Mutations in a nanobody against a STAS domain

The surface covered by the binder ran along the target's N-terminal strand and the helix beside it. The target was a STAS domain-containing protein from Methylocystaceae, and the binder was a nanobody whose CDR2 paired with that strand, backbone to backbone, while all three CDRs reached the helix.

Target sequence: MITVRLPEILDIRAASPLAAELLHARGNPLTIDASDVAKVGTQCIQVLLSAHATWTADGLPLNVAHPSETLLDALETLGIPFTKISEQESAK

Starting nanobody: QLQLVESGGGLVQAGGSMRLSCAASGSLDDYRDGWHRQAPGKQRELVAAIAGGITLYDDSVKGRFTISRDNTKNTVYLQMNSLKVEDTAVYYCARRRLGDDGPDYWGQGTQVTVSS

All structures and outcomes described here were predicted by computation, and none was checked by experiment. Residues are numbered sequentially along each chain, not by an antibody scheme. Each set of mutations was made in the working design, meaning the best one up to that point.

1. A49H and I54W in the binder were expected to lower affinity for the target sharply. In CDR2, Ile54 had rested against the target's Pro7, Pro17, Leu18 and Glu21, while Ala49 only grazed Glu21. With both enlarged, the binder could not be placed reliably. Crowding by the new rings was a plausible cause, though neither mutation was tested alone.

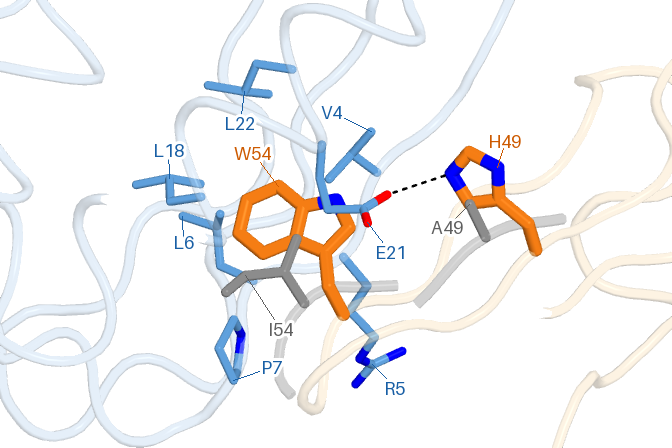
I54W and A49H near target Pro7, Leu18 and Glu21, with old side chains in gray, new ones in orange and target residues in blue. In every panel, a dashed line is a polar contact in that particular model; the description keeps to bonds found in a majority of the models.

2. With I54Y and Y57T, predicted binding deteriorated greatly relative to the working design. No dependable complex emerged. The binder's Tyr57 had hydrogen-bonded to target Thr3 through the backbone, which threonine could also do, so suspicion fell more on fitting a large aromatic ring into the space held by Ile54.

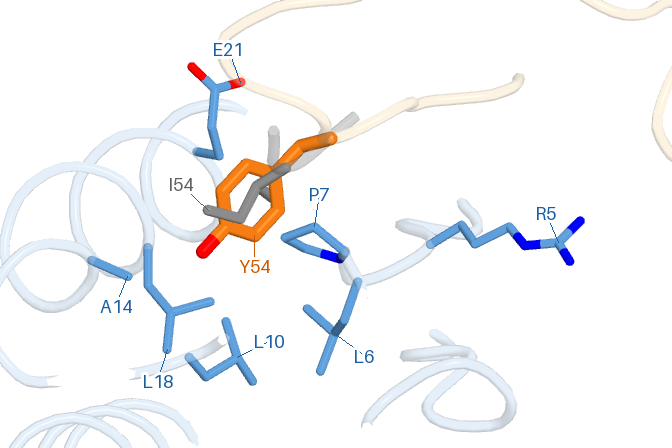
I54Y among target Pro7, Ala14, Leu18 and Glu21.

3. Carrying L56G, the binder was predicted to attach far less firmly. Leu56 of CDR2 had spanned the target's strand and helix, touching Ile2 and Val4 on one and Glu21 and Ala25 on the other. The glycine variant had no well-defined position on the target, probably because it left this largely nonpolar patch uncovered and made the binder's own strand more flexible.

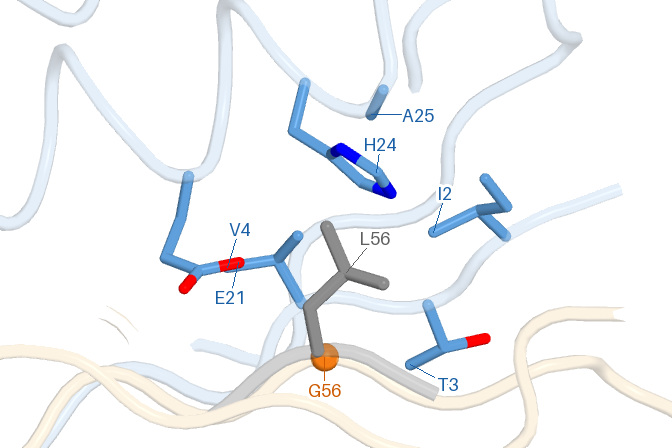
L56G facing target Ile2, Val4, Glu21 and Ala25.

4. Following D30G, the binder was expected to hold the target about as tightly as before. Neither residue at this CDR1 position made a lasting contact. Elsewhere, binder Arg32 gained a salt bridge to target Glu21, while binder Leu46 left target His24 and binder Ala51 lost its backbone hydrogen bond to Glu21. These shifts may have offset one another, and the mutation was not kept.

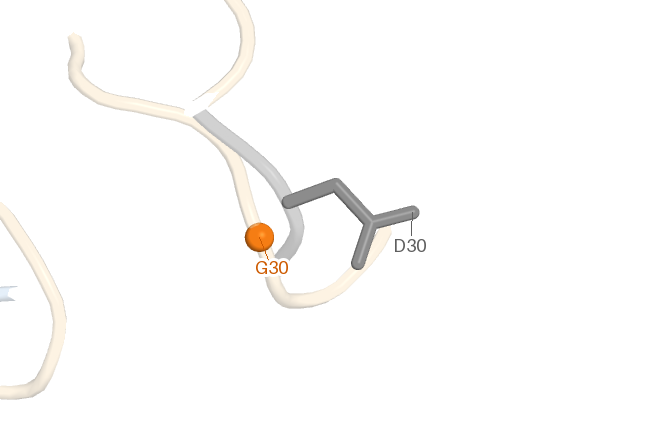
D30G, with no target residue near enough to be drawn.

5. The G53L and L56H variant was computed to be a severely impaired binder. Its placement was uncertain. In CDR2, Gly53 had only skirted target Arg5 and Pro7, and leucine may have strained the turn there. Histidine also brought a polar ring to the nonpolar patch that Leu56 had covered. Either mutation could have been responsible.

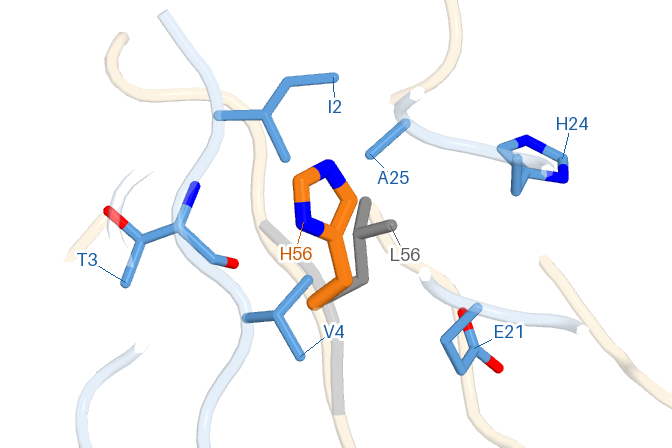
L56H laid onto the earlier design's pose, beside target Ile2, Val4, Glu21 and Ala25.

6. A51M with Y57T was expected to weaken the complex. In CDR2, Met51 still lay against target Pro17 and Glu21 but lacked alanine's backbone hydrogen bond to Glu21, whereas Thr57 kept the pairing with target Thr3. The binder's Leu46 and Leu98 lost their respective contacts with His24 and Pro17, although its Arg32 formed a salt bridge with Glu21 and its Arg96 reached His24. The longer methionine may have shifted the binder on the helix, but its effect was not isolated.

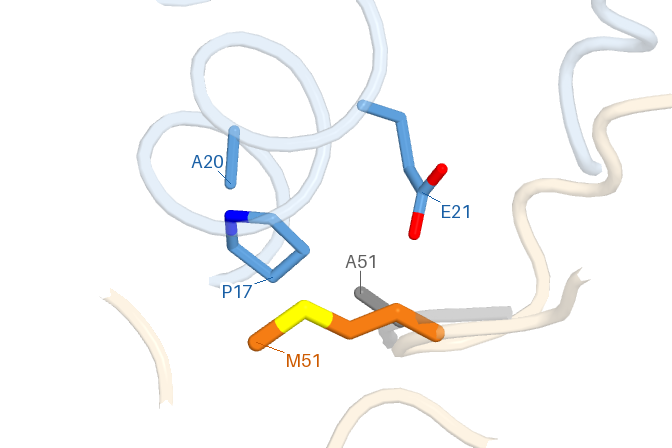
A51M against target Pro17, Ala20 and Glu21.

7. A51S and L56G in the binder were expected to lower affinity substantially. Ser51 added a hydrogen bond to target Glu21, and binder Arg32 gained a salt bridge to it. Gly56, however, scarcely reached target Thr3 and Val4, and binder Asp59 lost its contact with Ile2 and a hydrogen bond to the Thr3 backbone. Given design 3, the missing leucine was the likely cause, and the new polar contacts did not compensate.

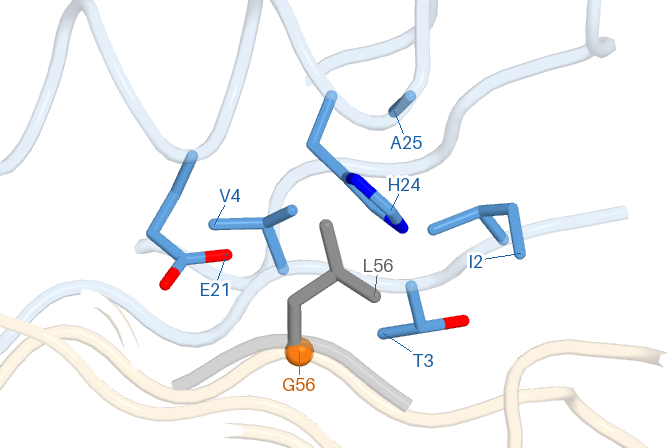
L56G beside target Ile2, Thr3, Val4 and Ala25.

8. With G53Y alone, modelled binding deteriorated steeply. Glycine had made only glancing contact with target Arg5 and Pro7, yet tyrosine left the binder without a credible docked position. The turn may need glycine's backbone freedom, or may lack room for a bulky side chain. Both readings also fitted the leucine in design 5.

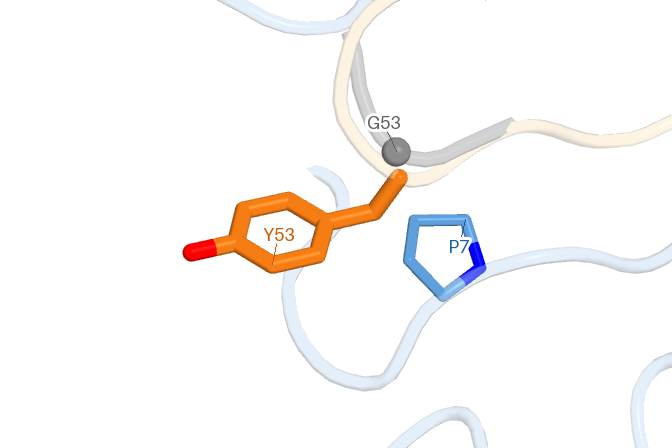
G53Y laid onto the earlier design's pose, next to target Pro7.

9. Carrying L98F, the binder was predicted to attach more firmly. Leu98 in CDR3 had touched target Pro17, and phenylalanine kept that contact while extending to Ala20, about a helical turn further on. A broad, flat ring probably suited the shallow nonpolar surface formed by proline and alanine. This variant replaced the starting nanobody as the working design.

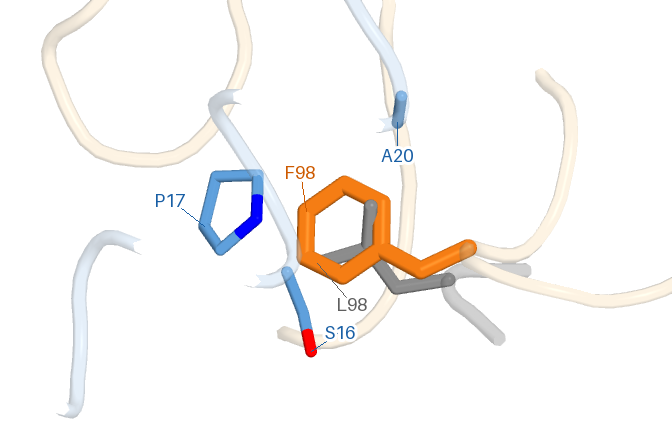
L98F against target Ser16, Pro17 and Ala20.

10. For the T55V and Y57N variant, the computed verdict was a greatly impaired binder. Both CDR2 positions kept their backbone hydrogen bonds, to target Arg5 and Thr3 respectively. Binder Ala51 lost contact with target Pro17, and binder Arg32 gained a salt bridge to Glu21. These small changes did not explain so large a drop. Asparagine's low preference for strands may have contributed.

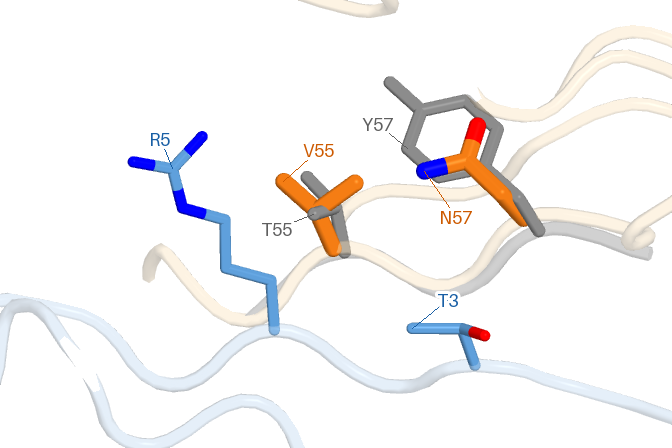
T55V and Y57N opposite target Arg5 and Thr3.

11. R32S was expected to strengthen the complex. Arg32 in CDR1 had leaned on target Glu21 and His24 and hydrogen-bonded to the histidine. Serine instead hydrogen-bonded to Glu21, while binder Leu56 gained contact with His24 and binder Phe98 with Ser16. Removing the long arginine perhaps let the helix settle closer, with a short hydroxyl serving the glutamate. R32S joined L98F in the working design.

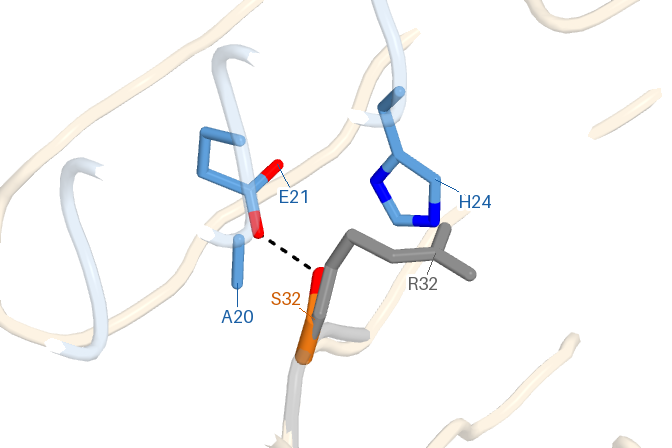
R32S near target Ala20, Glu21 and His24.

12. I50M and I54E in the binder were expected to lower affinity by a wide margin. No trustworthy arrangement of the two proteins was found. Ile50 in CDR2 had hardly met the target, but Ile54 had sat among target Pro7, Pro17, Leu18 and Glu21. A glutamate there would face nonpolar groups and a like charge, making it the likelier cause, although Met50 could not be cleared.

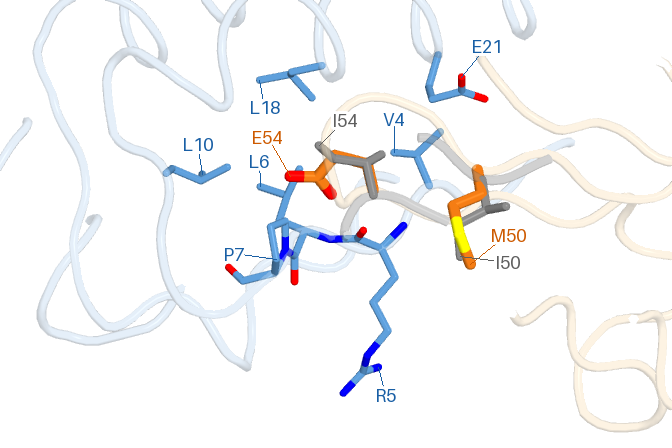
I54E and I50M laid onto the earlier design's pose, near target Pro7, Leu18 and Glu21.

13. With A49R and A51R, predicted binding deteriorated drastically. The binder's Ala49 had been at the fringe of target Glu21 and His24, and its Ala51 had fitted against Pro17 and Glu21. Although arginine can pair with glutamate, the variant had no convincing bound position. The space against the helix was probably too narrow for one or both long side chains.

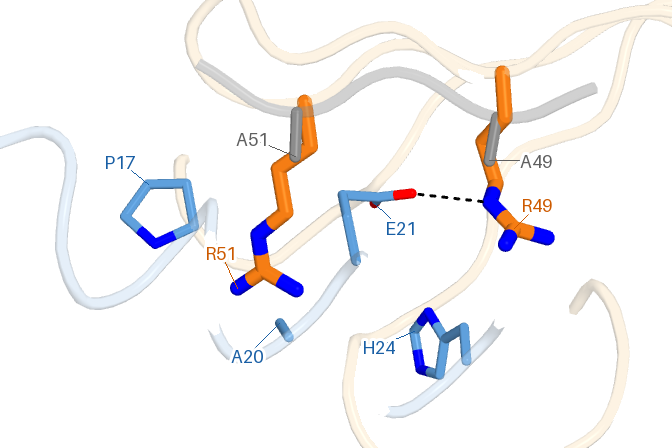
A51R and A49R facing target Pro17, Ala20, Glu21 and His24.

14. Following I54V and Y57V, the binder was predicted to bind more tightly. Val54 retained target Pro7, Leu18 and Glu21 but gave up Pro17, and Val57 preserved the backbone bond to target Thr3. With nothing gained, the contacts did not account for the improvement. Valine favors strands and may have steadied CDR2, but neither mutation could be credited separately. Both were carried forward.

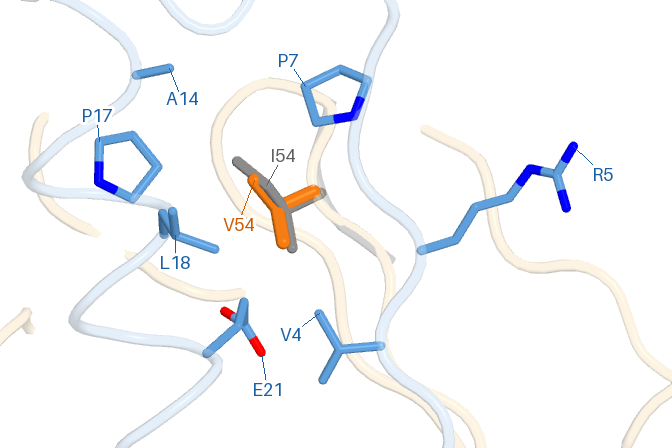
I54V among target Pro7, Pro17, Leu18 and Glu21.

15. The S32G and V54D variant was modelled as a much poorer binder. It could not be docked with any certainty. Glycine removed the hydroxyl that had bonded to target Glu21, and aspartate put a negative charge where Val54 had met Pro7, Leu18 and that same glutamate. The result echoed design 12, though again the acidic residue came with a second mutation.

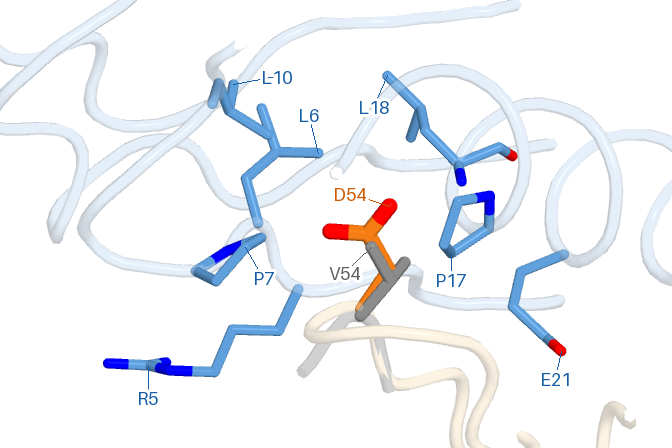
V54D laid onto the earlier design's pose, beside target Pro7, Leu18 and Glu21.

16. R96Q together with F98N was expected to weaken the complex. In CDR3, Gln96 touched and hydrogen-bonded to target His24, as Arg96 did in the working design. Asn98 held only Ala20, losing Ser16 and Pro17. Elsewhere, binder Val54 picked up Pro17 and binder Leu46 lost His24. Loss of the ring's cover over the helix seemed the more likely explanation.

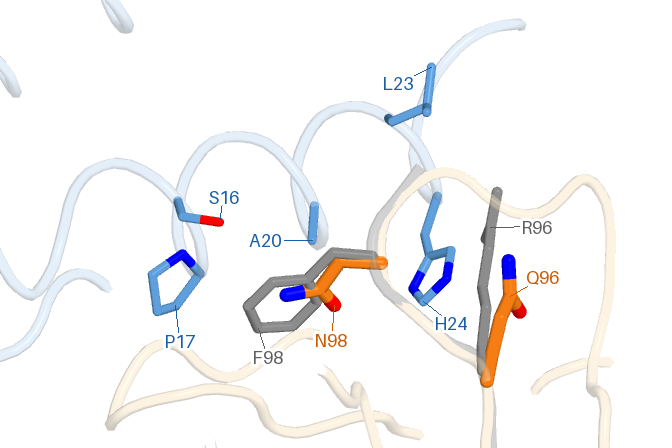
F98N and R96Q along target Ser16, Pro17, Ala20 and His24.

17. T55W and G99L in the binder were expected to lower affinity. Trp55 kept the backbone bond to target Arg5 and also lay against that residue. In CDR3, Gly99 had brushed target Leu23, whereas Leu99 found no stable partner. Binder Leu56 traded His24 and Ala25 for Glu21, and the hydrogen bond to His24 passed from binder Arg96 to Ser32. This rearrangement on the helix may have cost more than tryptophan added.

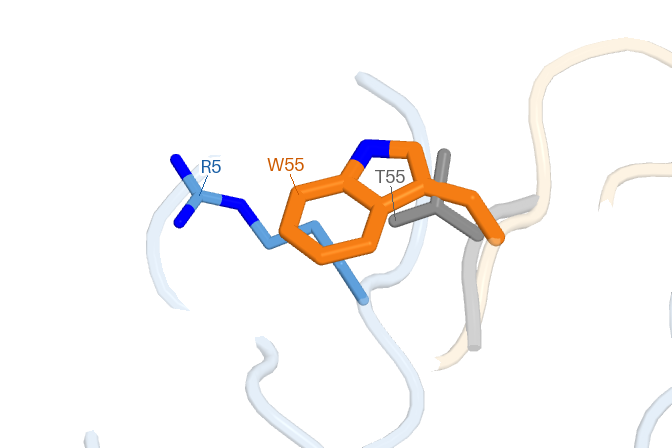
T55W beside target Arg5.

18. With F98Q, computed binding deteriorated relative to the working design. Like asparagine in design 16, glutamine kept target Ala20 but lost Ser16 and Pro17. Here the mutation stood alone, which supported the inference that this part of the helix was better served by a broad nonpolar ring than by a polar amide. Phe98 was retained.

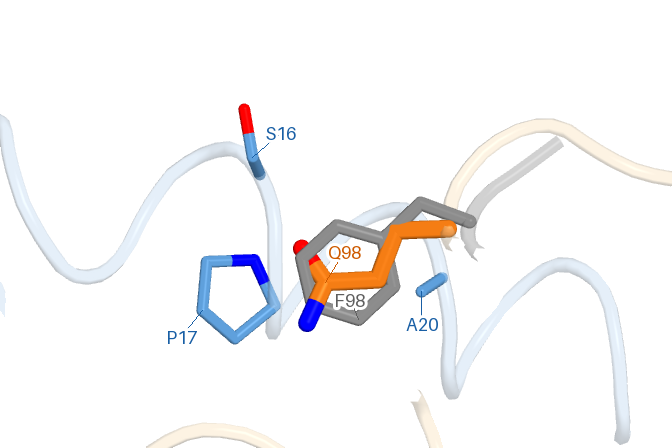
F98Q against target Ser16, Pro17 and Ala20.

The best design overall was design 14, carrying R32S, I54V, Y57V and L98F. It was predicted to bind far better than the starting nanobody, and its interface was modelled with confidence.

Final nanobody: QLQLVESGGGLVQAGGSMRLSCAASGSLDDYSDGWHRQAPGKQRELVAAIAGGVTLVDDSVKGRFTISRDNTKNTVYLQMNSLKVEDTAVYYCARRRFGDDGPDYWGQGTQVTVSS

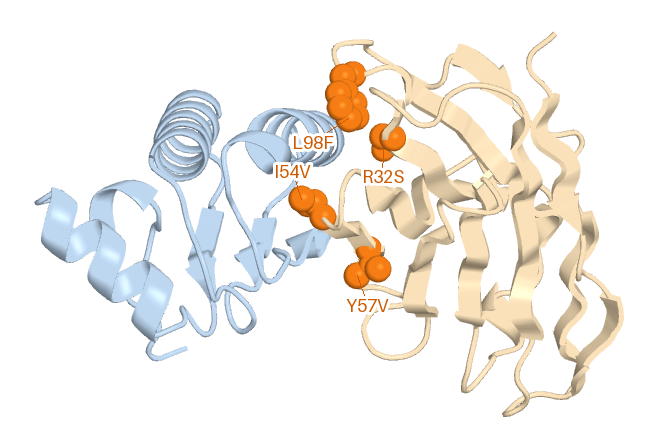
The whole final complex, with the target in pale blue, the binder in pale orange and the side chains changed by R32S, I54V, Y57V and L98F as orange spheres.

For this target, the predictions favored a binder that paired with the N-terminal strand and fitted closely against the neighboring helix. Binder positions 55, 57 and 59 made the backbone bonds to target Arg5, Thr3 and Met1, supported by hydrogen bonds from framework Asp59 and Lys62 to Thr3. Thr55 and Val57 were the preferred combination among those tried, and keeping the backbone bonds alone did not guarantee a good outcome. Between strand and helix, the models favored leucine at binder position 56 and a compact aliphatic residue, valine or isoleucine, at 54.

Along the helix, they favored phenylalanine at binder position 98 over target Ser16, Pro17 and Ala20, and a small hydrogen-bonding serine at 32 facing Glu21, with binder Leu46 and Arg96 meeting His24. Single mutations argued against removing the side chain at 56, adding bulk at Gly53 or placing a polar amide at 98. Paired mutations suggested, less directly, avoiding aromatic or acidic residues at 54 and long side chains in place of Ala49 and Ala51.